# Substitutions in a minibinder against a DUF1064 domain-containing protein

The binder covered a surface of the DUF1064 domain-containing protein made of several strands and their neighboring loops, where aliphatic and aromatic side chains lay among charged ones. The starting design, a 64-residue minibinder, met this surface with its first strand and its helix.

Target sequence: MRANTLLALGRLKPGQMNKTETAYRDHLRALKAAGEVLDFRFEAITLKLAQDLRYTPDFFVLKPDGSIEFHEVKGSRAIFRDDAKAKCKMCAQLNQWATLIVVYPRRKKDGGGWEYETFEPSNLW

Starting binder sequence: QNFEIAYRINRNINGYSIDIIYRFRDDDDDDDDDEDFLSRFLKALEKQAKIVYGPDVEIEVSLL

Predicted structure:
């Protein structure tokens, strides 16, 4: 396997955050301090989607109302590829006790902060 | 400290049941509050599962 392919899969050492994930962790810390998030943890939970197919969302997030969210951080919409989208769709469909949210950093000229995209389970077959 | 979970939803005569199997991911530089995190996670999961699958859902938790 080529080293570029490993980097394209986002492969770093286990538990290592990239730059965008680190910025989002700092954002979650601020939300927790403000009482808007009860708890969060990076790569805490690995979910089985199918035989030999696992998915570890970037962040587990516990909301004040007791709801569970998984947040997947992407540096931009352009790098969110079809294979990663398929895992997110499967995760949202299989794990309906939680909400899967994809998070993008908003550019400073567009107001900064974070943009969120929720993956909903589908009842239409 | 991180952990892995796998779970399975079963449909049976009595409704739904959920089997939860978890494992700690050991890390030599972590502290000891992973039990508190697991407890919070399992409580939240049970609450959400009863909302989604009904209050009579059976939840079985096992350490792998």
């Amino acid at each position: 396997m080529r080293a570029n392919t490993l980097l394209a899969l986002g492969r770093l050492k286990p538990g290592q955050m990239n730059k965008t994930e680190t910025a989002y962790r700092d954002h979650l810390r601020a939300l927790k301090a403000a009482g808007e998030v009860l708890d969060f943890r990076f790569e805490a939970i690995t979910l089985k989607l199918a035989q030999d197919l696992r998915y570890t969302p970037d962040f587990f997030v516990l909301k004040p109302d007791g709801s569970i969210e998984f947040h997947e951080v992407k540096g931009s919409r352009a790098i969110f590829r079809d294979d990663a989208k398929a895992k997110c769709k499967m995760c949202a469909q299989l794990n309906q006790w939680a909400t899967l949210i994809v998070v993008y950093p908003r550019r400073k000229k567009d107001g900064g902060g974070w943009e969120y995209e929720t993956f909903e389970p589908s009842n239409l077959w | 400290q991180n952990f892995e979970i796998a779970y399975r939803i079963n449909r049976n005569i009595n409704g739904y049941s959920i089997d939860i199997i978890y494992r700690f991911r050991d890390d030599d530089d972590d502290d000891d509050d992973d039990e508190d995190f697991l407890s919070r996670f399992l409580k939240a999961l049970e609450k959400q599962a009863k909302i989604v699958y009904g209050p009579d859902v059976e939840i079985e938790v096992s350490l792998l």

All structures and binding outcomes here were computed from modelled interfaces, and none was measured. Each variant was made from, and compared with, the best design up to that point, called the template.

## R40K+Q48L+A49Q

The R40K+Q48L+A49Q variant was predicted to be a much weaker binder than the starting design. In the binder's helix, R40 had formed a salt bridge with target D39, and A49 had grazed target W97. Binder Q48 had hydrogen-bonded to the backbone of target G66 while lying against S67, I68 and W97. Leucine cannot make that side-chain bond, which may have mattered, but the variant could not be placed reliably on the target and the cause stayed open.

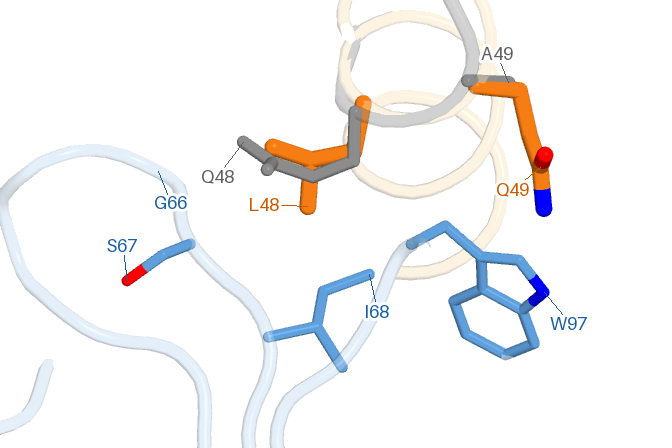
Q48L and A49Q laid onto the earlier pose near target G66, S67, I68 and W97, with old side chains gray, new ones orange and target residues blue. Each close-up shows one of several predicted models, with close polar atoms joined by dashes; only those that persist from model to model count as bonds in the text.

## Y7W+F37Y+V52N

According to the model, Y7W+F37Y+V52N likely diminished binding greatly. Binder Y7, in the first strand, had hydrogen-bonded to target N95 and the L94 backbone. In the helix, F37 had rested on target R41, A44 and F60, and V52 on target Q96. The substitutions removed a hydrogen-bonding hydroxyl and added polarity at two nonpolar contacts. Any of these could have hurt, and no dependable complex emerged to distinguish them.

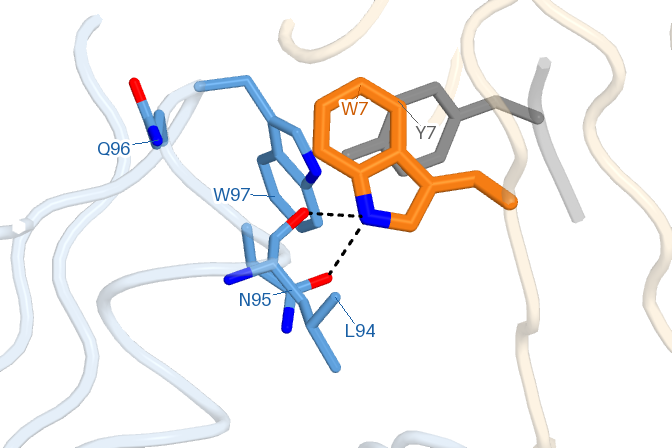
Y7W with target L94, N95, Q96 and W97.

## F3Y+I5M

The predicted effect of F3Y+I5M on binding was an improvement, and this variant became the template. Binder F3 and I5 had paired through their backbones with target A44 and T46, with I5 also touching target I45. Neither new residue kept a steady contact. The binder moved, and its D19 gained a backbone hydrogen bond and a salt bridge with target K48, while its Y7 and F41 left target W97. The gain may therefore have come from the new arrangement as a whole.

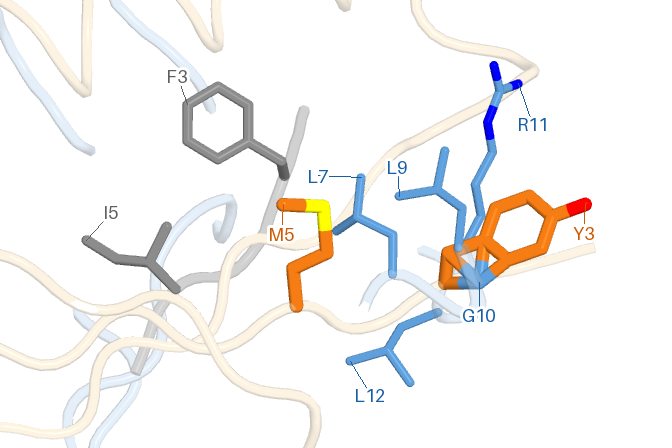
I5M and F3Y, with the old binder laid onto the new pose, near target L7, L9, G10, R11 and L12.

## N2S+R25I+F37W

The modelled complex with N2S+R25I+F37W was likely looser than the template's. Binder N2 had hydrogen-bonded to the backbone of target L12, whereas S2 lay against target P14. Binder I25, in the second strand, reached target L12, and W37 kept the same partners as phenylalanine, so the larger ring found nothing new. The binder also moved and lost all of its D19 contacts with target K48, a plausible source of the decline.

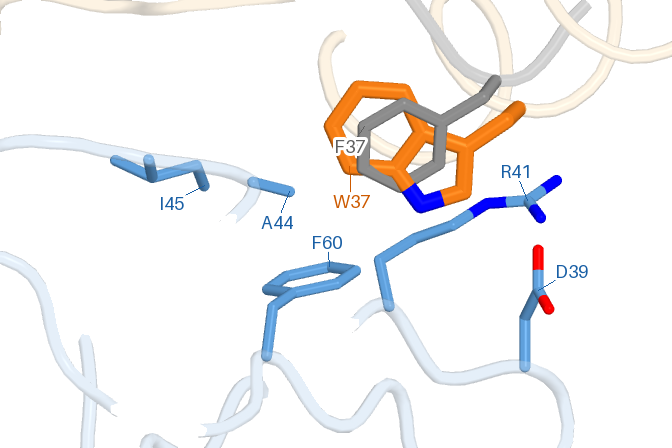
F37W with target D39, R41, A44, I45 and F60.

## I20T+S62Q

The I20T+S62Q form was expected to grip the target about as tightly as the template, and was not carried forward. Binder I20, in the second strand, had lain against target L47 and W97, while the smaller, polar threonine only brushed target N95. Binder position 62 had no lasting contact in either form. As the complex rearranged, backbone bonds to target T46 and K48 were lost, but binder F37 reached target I45 and binder F41 regained target W97. These changes may have cancelled out.

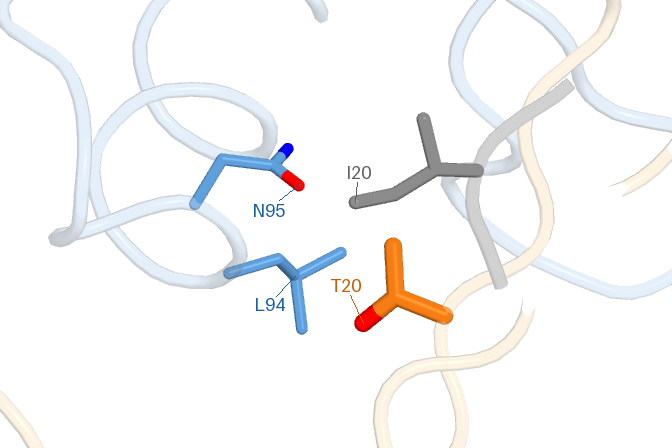
I20T, with the old binder laid onto the new pose, near target L94 and N95.

## Y7V+R11K+S39Q

The Y7V+R11K+S39Q variant was a better binder in the model and became the template. Binder Y7 had by then no steady partner. V7 formed backbone hydrogen bonds with target T46 and K48 and nestled against L47 and W97, while binder positions 11 and 39 stayed out of contact. Binder D19 released target K48, M5 engaged target I45 and T46, and F41 returned to target W97. Valine favors strand structure and plausibly helped the first strand pair with the target again, although it was not tested alone.

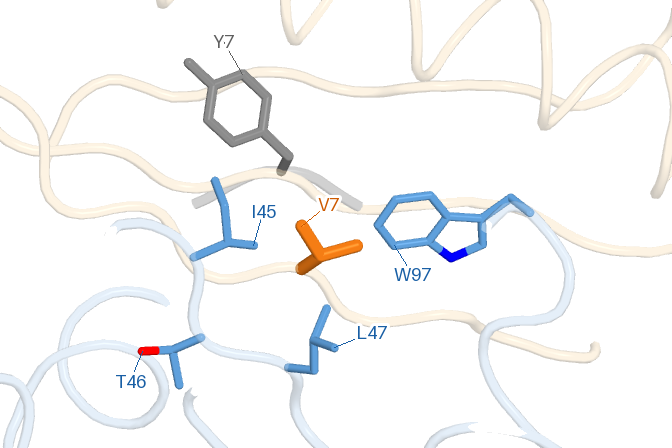
Y7V, with the old binder laid onto the new pose, near target I45, T46, L47 and W97.

## R23Y+R40F+L64V

The R23Y+R40F+L64V variant was computed to be a weaker binder than the template. Binder R40 had bridged to target D39 but also sat near the like-charged target R41. F40 traded both interactions for contact with target F60 and L62. Binder Y23 met target A8, and V64 skimmed target L6. The repositioned binder lost the salt bridge from its D34 to target R41 and the bond from its Q48 to target G66, which may have outweighed the new hydrophobic contact.

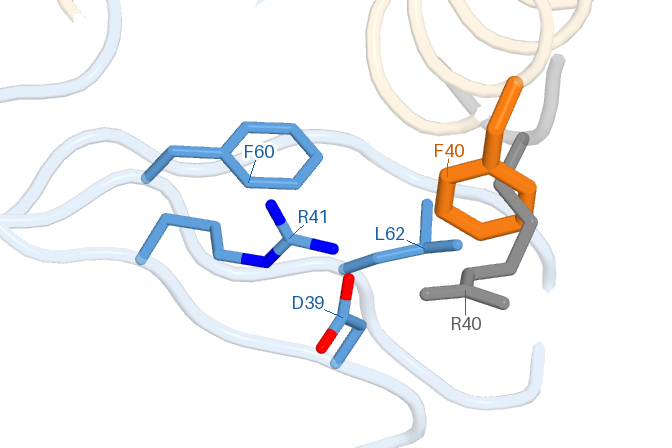
R40F with target D39, R41, F60 and L62.

## E4R+A44E

The model indicated that E4R+A44E likely reduced binding sharply. Binder E4 had touched target L12, whereas R4 brought a positive charge close to target R54. In the helix, binder A44 had fitted against target I68, and E44 pushed a carboxylate among target L62, G66 and I68. Charge repulsion and a charge in nonpolar surroundings were both plausible costs. The binder slid, separating its M5 from target I45 and T46 and its V7 from target W97.

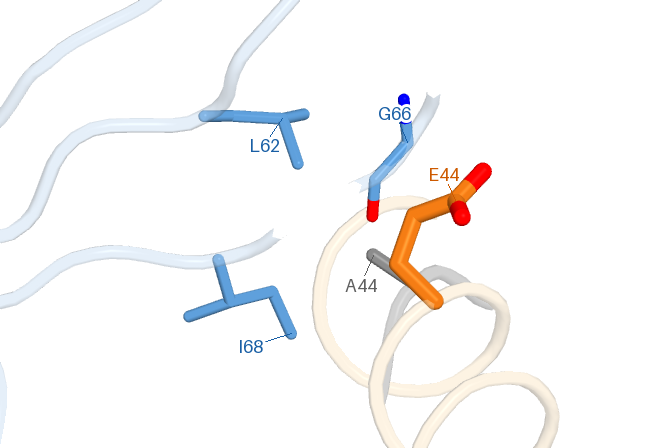
A44E with target L62, G66 and I68.

## R40H+A44M+V52F

The computed effect of R40H+A44M+V52F on binding was a large reduction. Histidine, shorter and mostly neutral, was a poor prospect for the salt bridge to target D39. The other substitutions enlarged helix residues that had faced target I68 and Q96. No credible binding mode was found, so crowding was only a possibility, though it fitted both variants that enlarged binder A44.

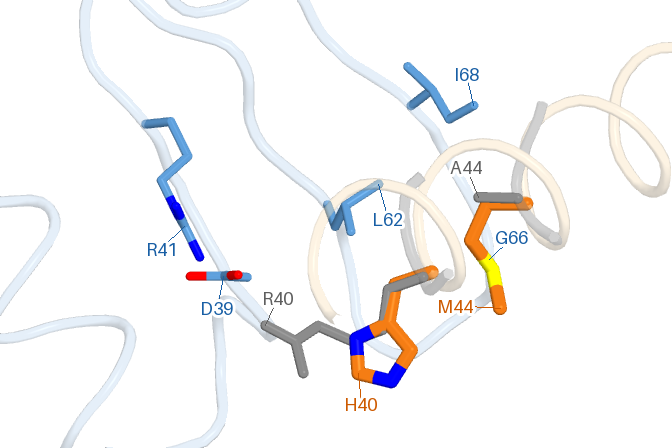
A44M and R40H with target D39, R41, L62, G66 and I68.

## A6D+R40M+A49I

With A6D+R40M+A49I, the predicted complex was much tighter, and this variant became the template. Binder A6 had touched target L7, while D6 formed a salt bridge with target K48. M40 gave up the bridge to target D39, removed the positive charge beside target R41 and lay across D39, F60 and L62. Binder I49 made fuller contact with target W97 than alanine had.

The binder also resettled, its N2 gaining hydrogen bonds to target E43 and T46 as its D34 lost target R41. Flexible methionine may have suited the patch better than the rigid phenylalanine tried earlier, but no substitution could be credited separately.

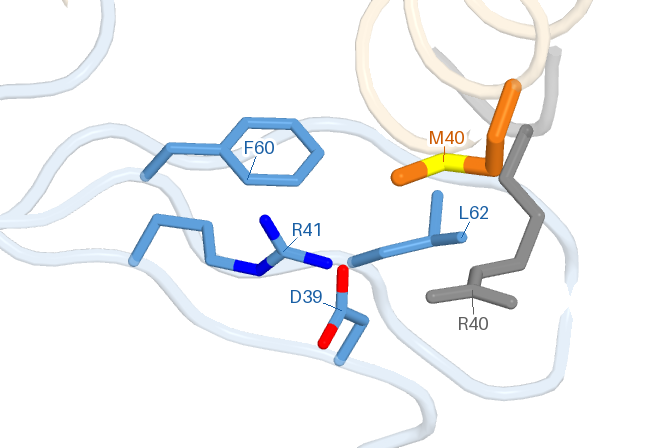
R40M with target D39, R41, F60 and L62.

## D6E+R23A+L45I

The D6E+R23A+L45I form gripped the target less tightly in the prediction. The longer binder E6 switched its salt bridge from target K48 to R54. Binder A23 removed a positive charge near target R54, and binder I45 added target F60 and I68 to leucine's contact with W97. These apparent gains did not explain the outcome, but losing the K48 bridge and another from binder D33 to target R41 might have.

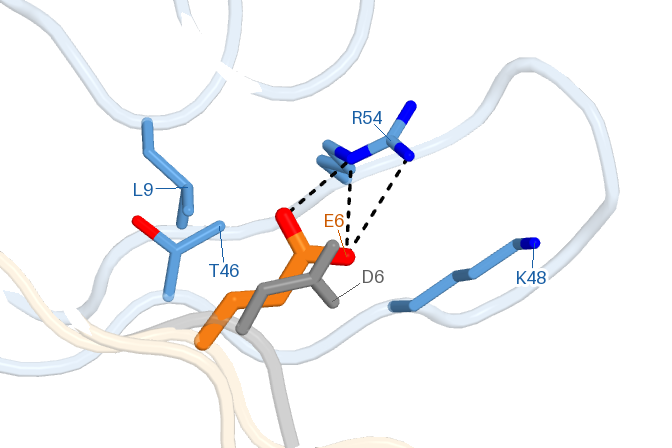
D6E, with the old binder laid onto the new pose, near target L9, T46, K48 and R54.

## I21T+L45A+S62T

The I21T+L45A+S62T variant was expected to be a worse binder than the template. Binder positions 21 and 62 made no persistent target contact before or after. Binder A45 still reached target W97, with less nonpolar surface to offer than leucine. That thinner contact could have been responsible, as could the lost salt bridge between binder D6 and target K48.

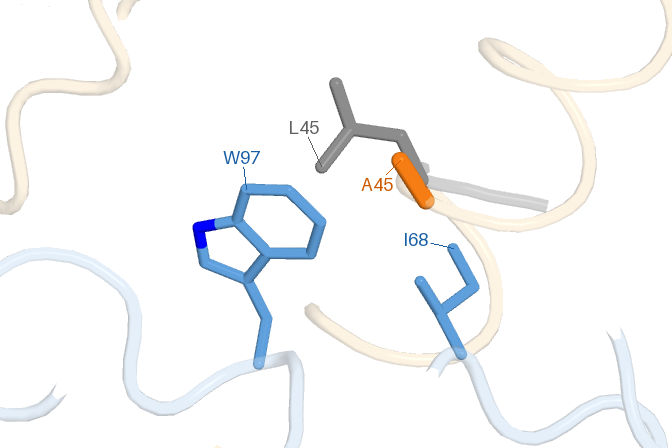
L45A with target I68 and W97.

## Y3F+F37Y+L45M

The Y3F+F37Y+L45M variant was a weaker binder than the template in the model. Binder Y3 had paired with the backbone of target A44 and T46, whereas F3 kept only T46 and leaned on target I45. Binder Y37 retained target R41 and F60 but lost A44 and I45, suggesting that a hydroxyl fitted poorly there. Binder M45 stayed on target W97. Binder N2, E4 and D33 also lost contacts with target T46, R54 and R41, respectively.

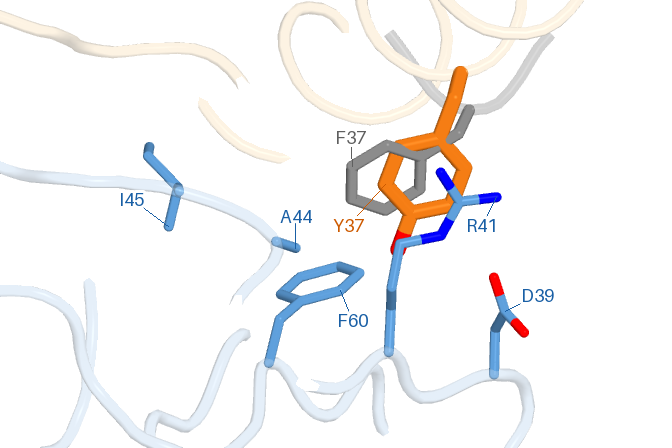
F37Y with target D39, R41, A44, I45 and F60.

## Q1T+V7P

By the model's account, Q1T+V7P likely weakened binding greatly. Binder T1, like glutamine, only grazed the target around A44, and P7 touched target W97 as valine had. The contacts did not explain the drop. Proline lacks an amide hydrogen and restricts the backbone, so it may have destabilized the binder's first strand.

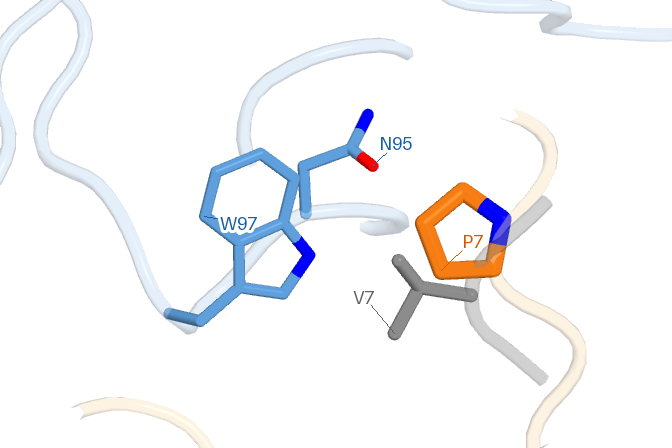
V7P with target N95 and W97.

## N2Q+R23P+V52A

The predicted effect of N2Q+R23P+V52A was a large loss of binding. Binder N2 had hydrogen-bonded to target T46 and the E43 backbone, while the longer Q2 lay against target F42 instead. Binder P23 removed a charge near target R54 but put proline into the second strand, and A52 touched target W97. Binder Y3 lost its backbone pairing and M5 now paired with target A44, suggesting that the first strand had slipped into a poorer register.

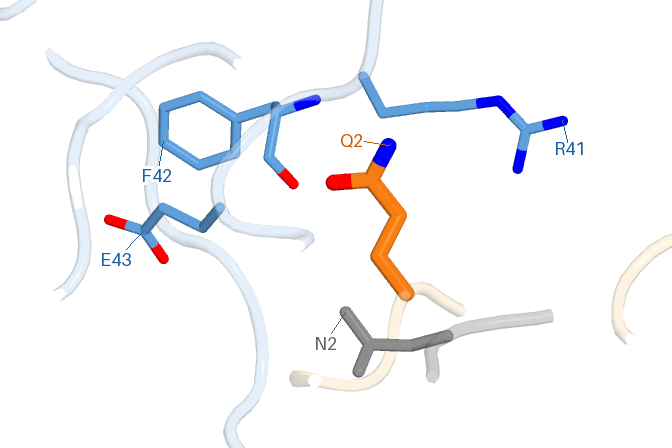
N2Q, with the old binder laid onto the new pose, near target R41, F42 and E43.

## V7Y+R25I+L45A

The modelled complex bearing V7Y+R25I+L45A was likely much looser than the template's. Binder V7 had touched target W97, but Y7 sat on target I45 and paired with T46. Binder I25 met target P14, where arginine had skimmed T46 and R54, and binder A45 remained on target W97. Binder N2 lost both hydrogen bonds. The bulkier tyrosine may have displaced the strand, although the other two substitutions had each appeared in variants predicted to be weaker.

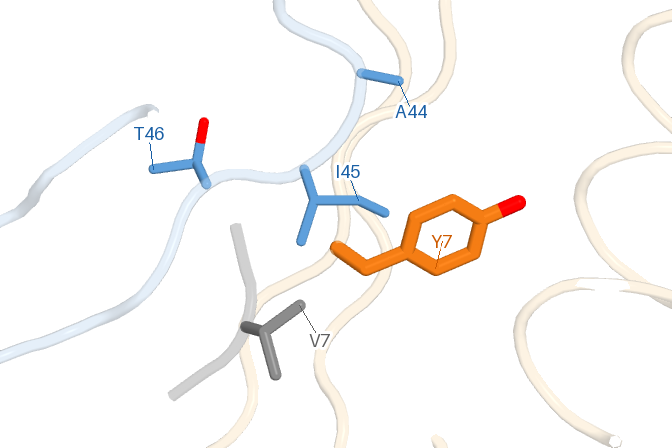
V7Y, with the old binder laid onto the new pose, near target A44, I45 and T46.

## M5A+S17T+M40R

The M5A+S17T+M40R form was predicted to grip far less tightly than the template. Binder A5 kept the backbone bonds to target T46 and K48 but lost methionine's contact with I45. Binder R40 regained the salt bridge to target D39, along with the like charge beside R41, and gave up target F60 and L62. Binder position 17 stayed clear of the target. Since binder D34 also recovered its bridge to target R41, the drop suggested that the hydrophobic contacts were worth more than these ion pairs.

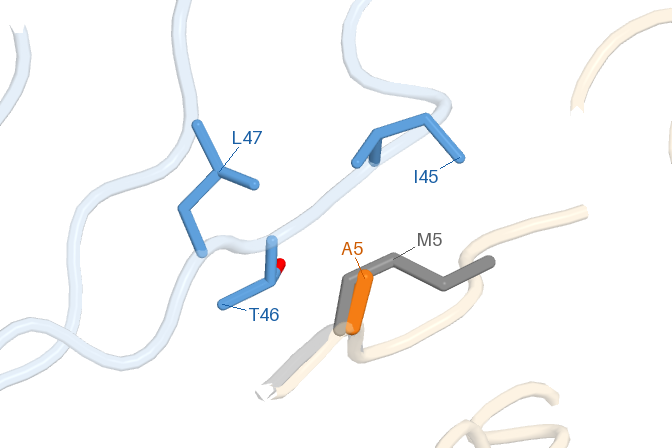
M5A with target I45, T46 and L47.

## The best design and what the target favored

The best design carried F3Y+I5M+A6D+Y7V+R11K+S39Q+R40M+A49I. It was predicted to bind far better than the starting design, with a confidently modelled interface.

Final binder sequence: QNYEMDVRINKNINGYSIDIIYRFRDDDDDDDDDEDFLQMFLKALEKQIKIVYGPDVEIEVSLL

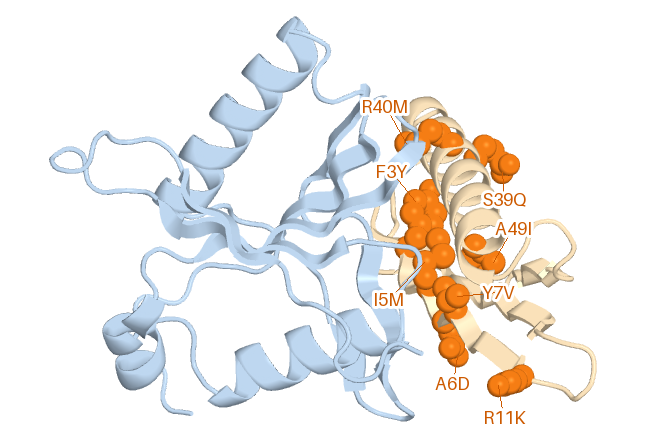
The whole final complex, with the target pale blue, the binder pale orange and the side chains that differ from the start as orange spheres.

These preferences were inferred from grouped substitutions. The predictions favored a first strand paired with target A44, T46 and K48 through the backbones of binder Y3 and M5. Around that pairing, they favored a short hydrogen-bonding N2, a long nonpolar M5 over target I45, and a compact V7 against target W97. Acidic binder residues complemented the target's basic ones: E4 with R54, D6 with K48 and D33 with R41.

On the helix, the predictions favored a largely hydrophobic face. Binder F37 and F41 covered target I45 and F60, flexible M40 covered target F60 and L62, and small A44 sat on target I68. Binder L45 and I49 met target W97, while Q48 supplied a hydrogen bond to target G66.

The predictions argued against proline in the binder's strands, large aromatics at position 7, tyrosine or tryptophan at 37, bulk or charge at 44, alanine at 5 or 45, and positive charge at 4 or 40, beside the target's arginines.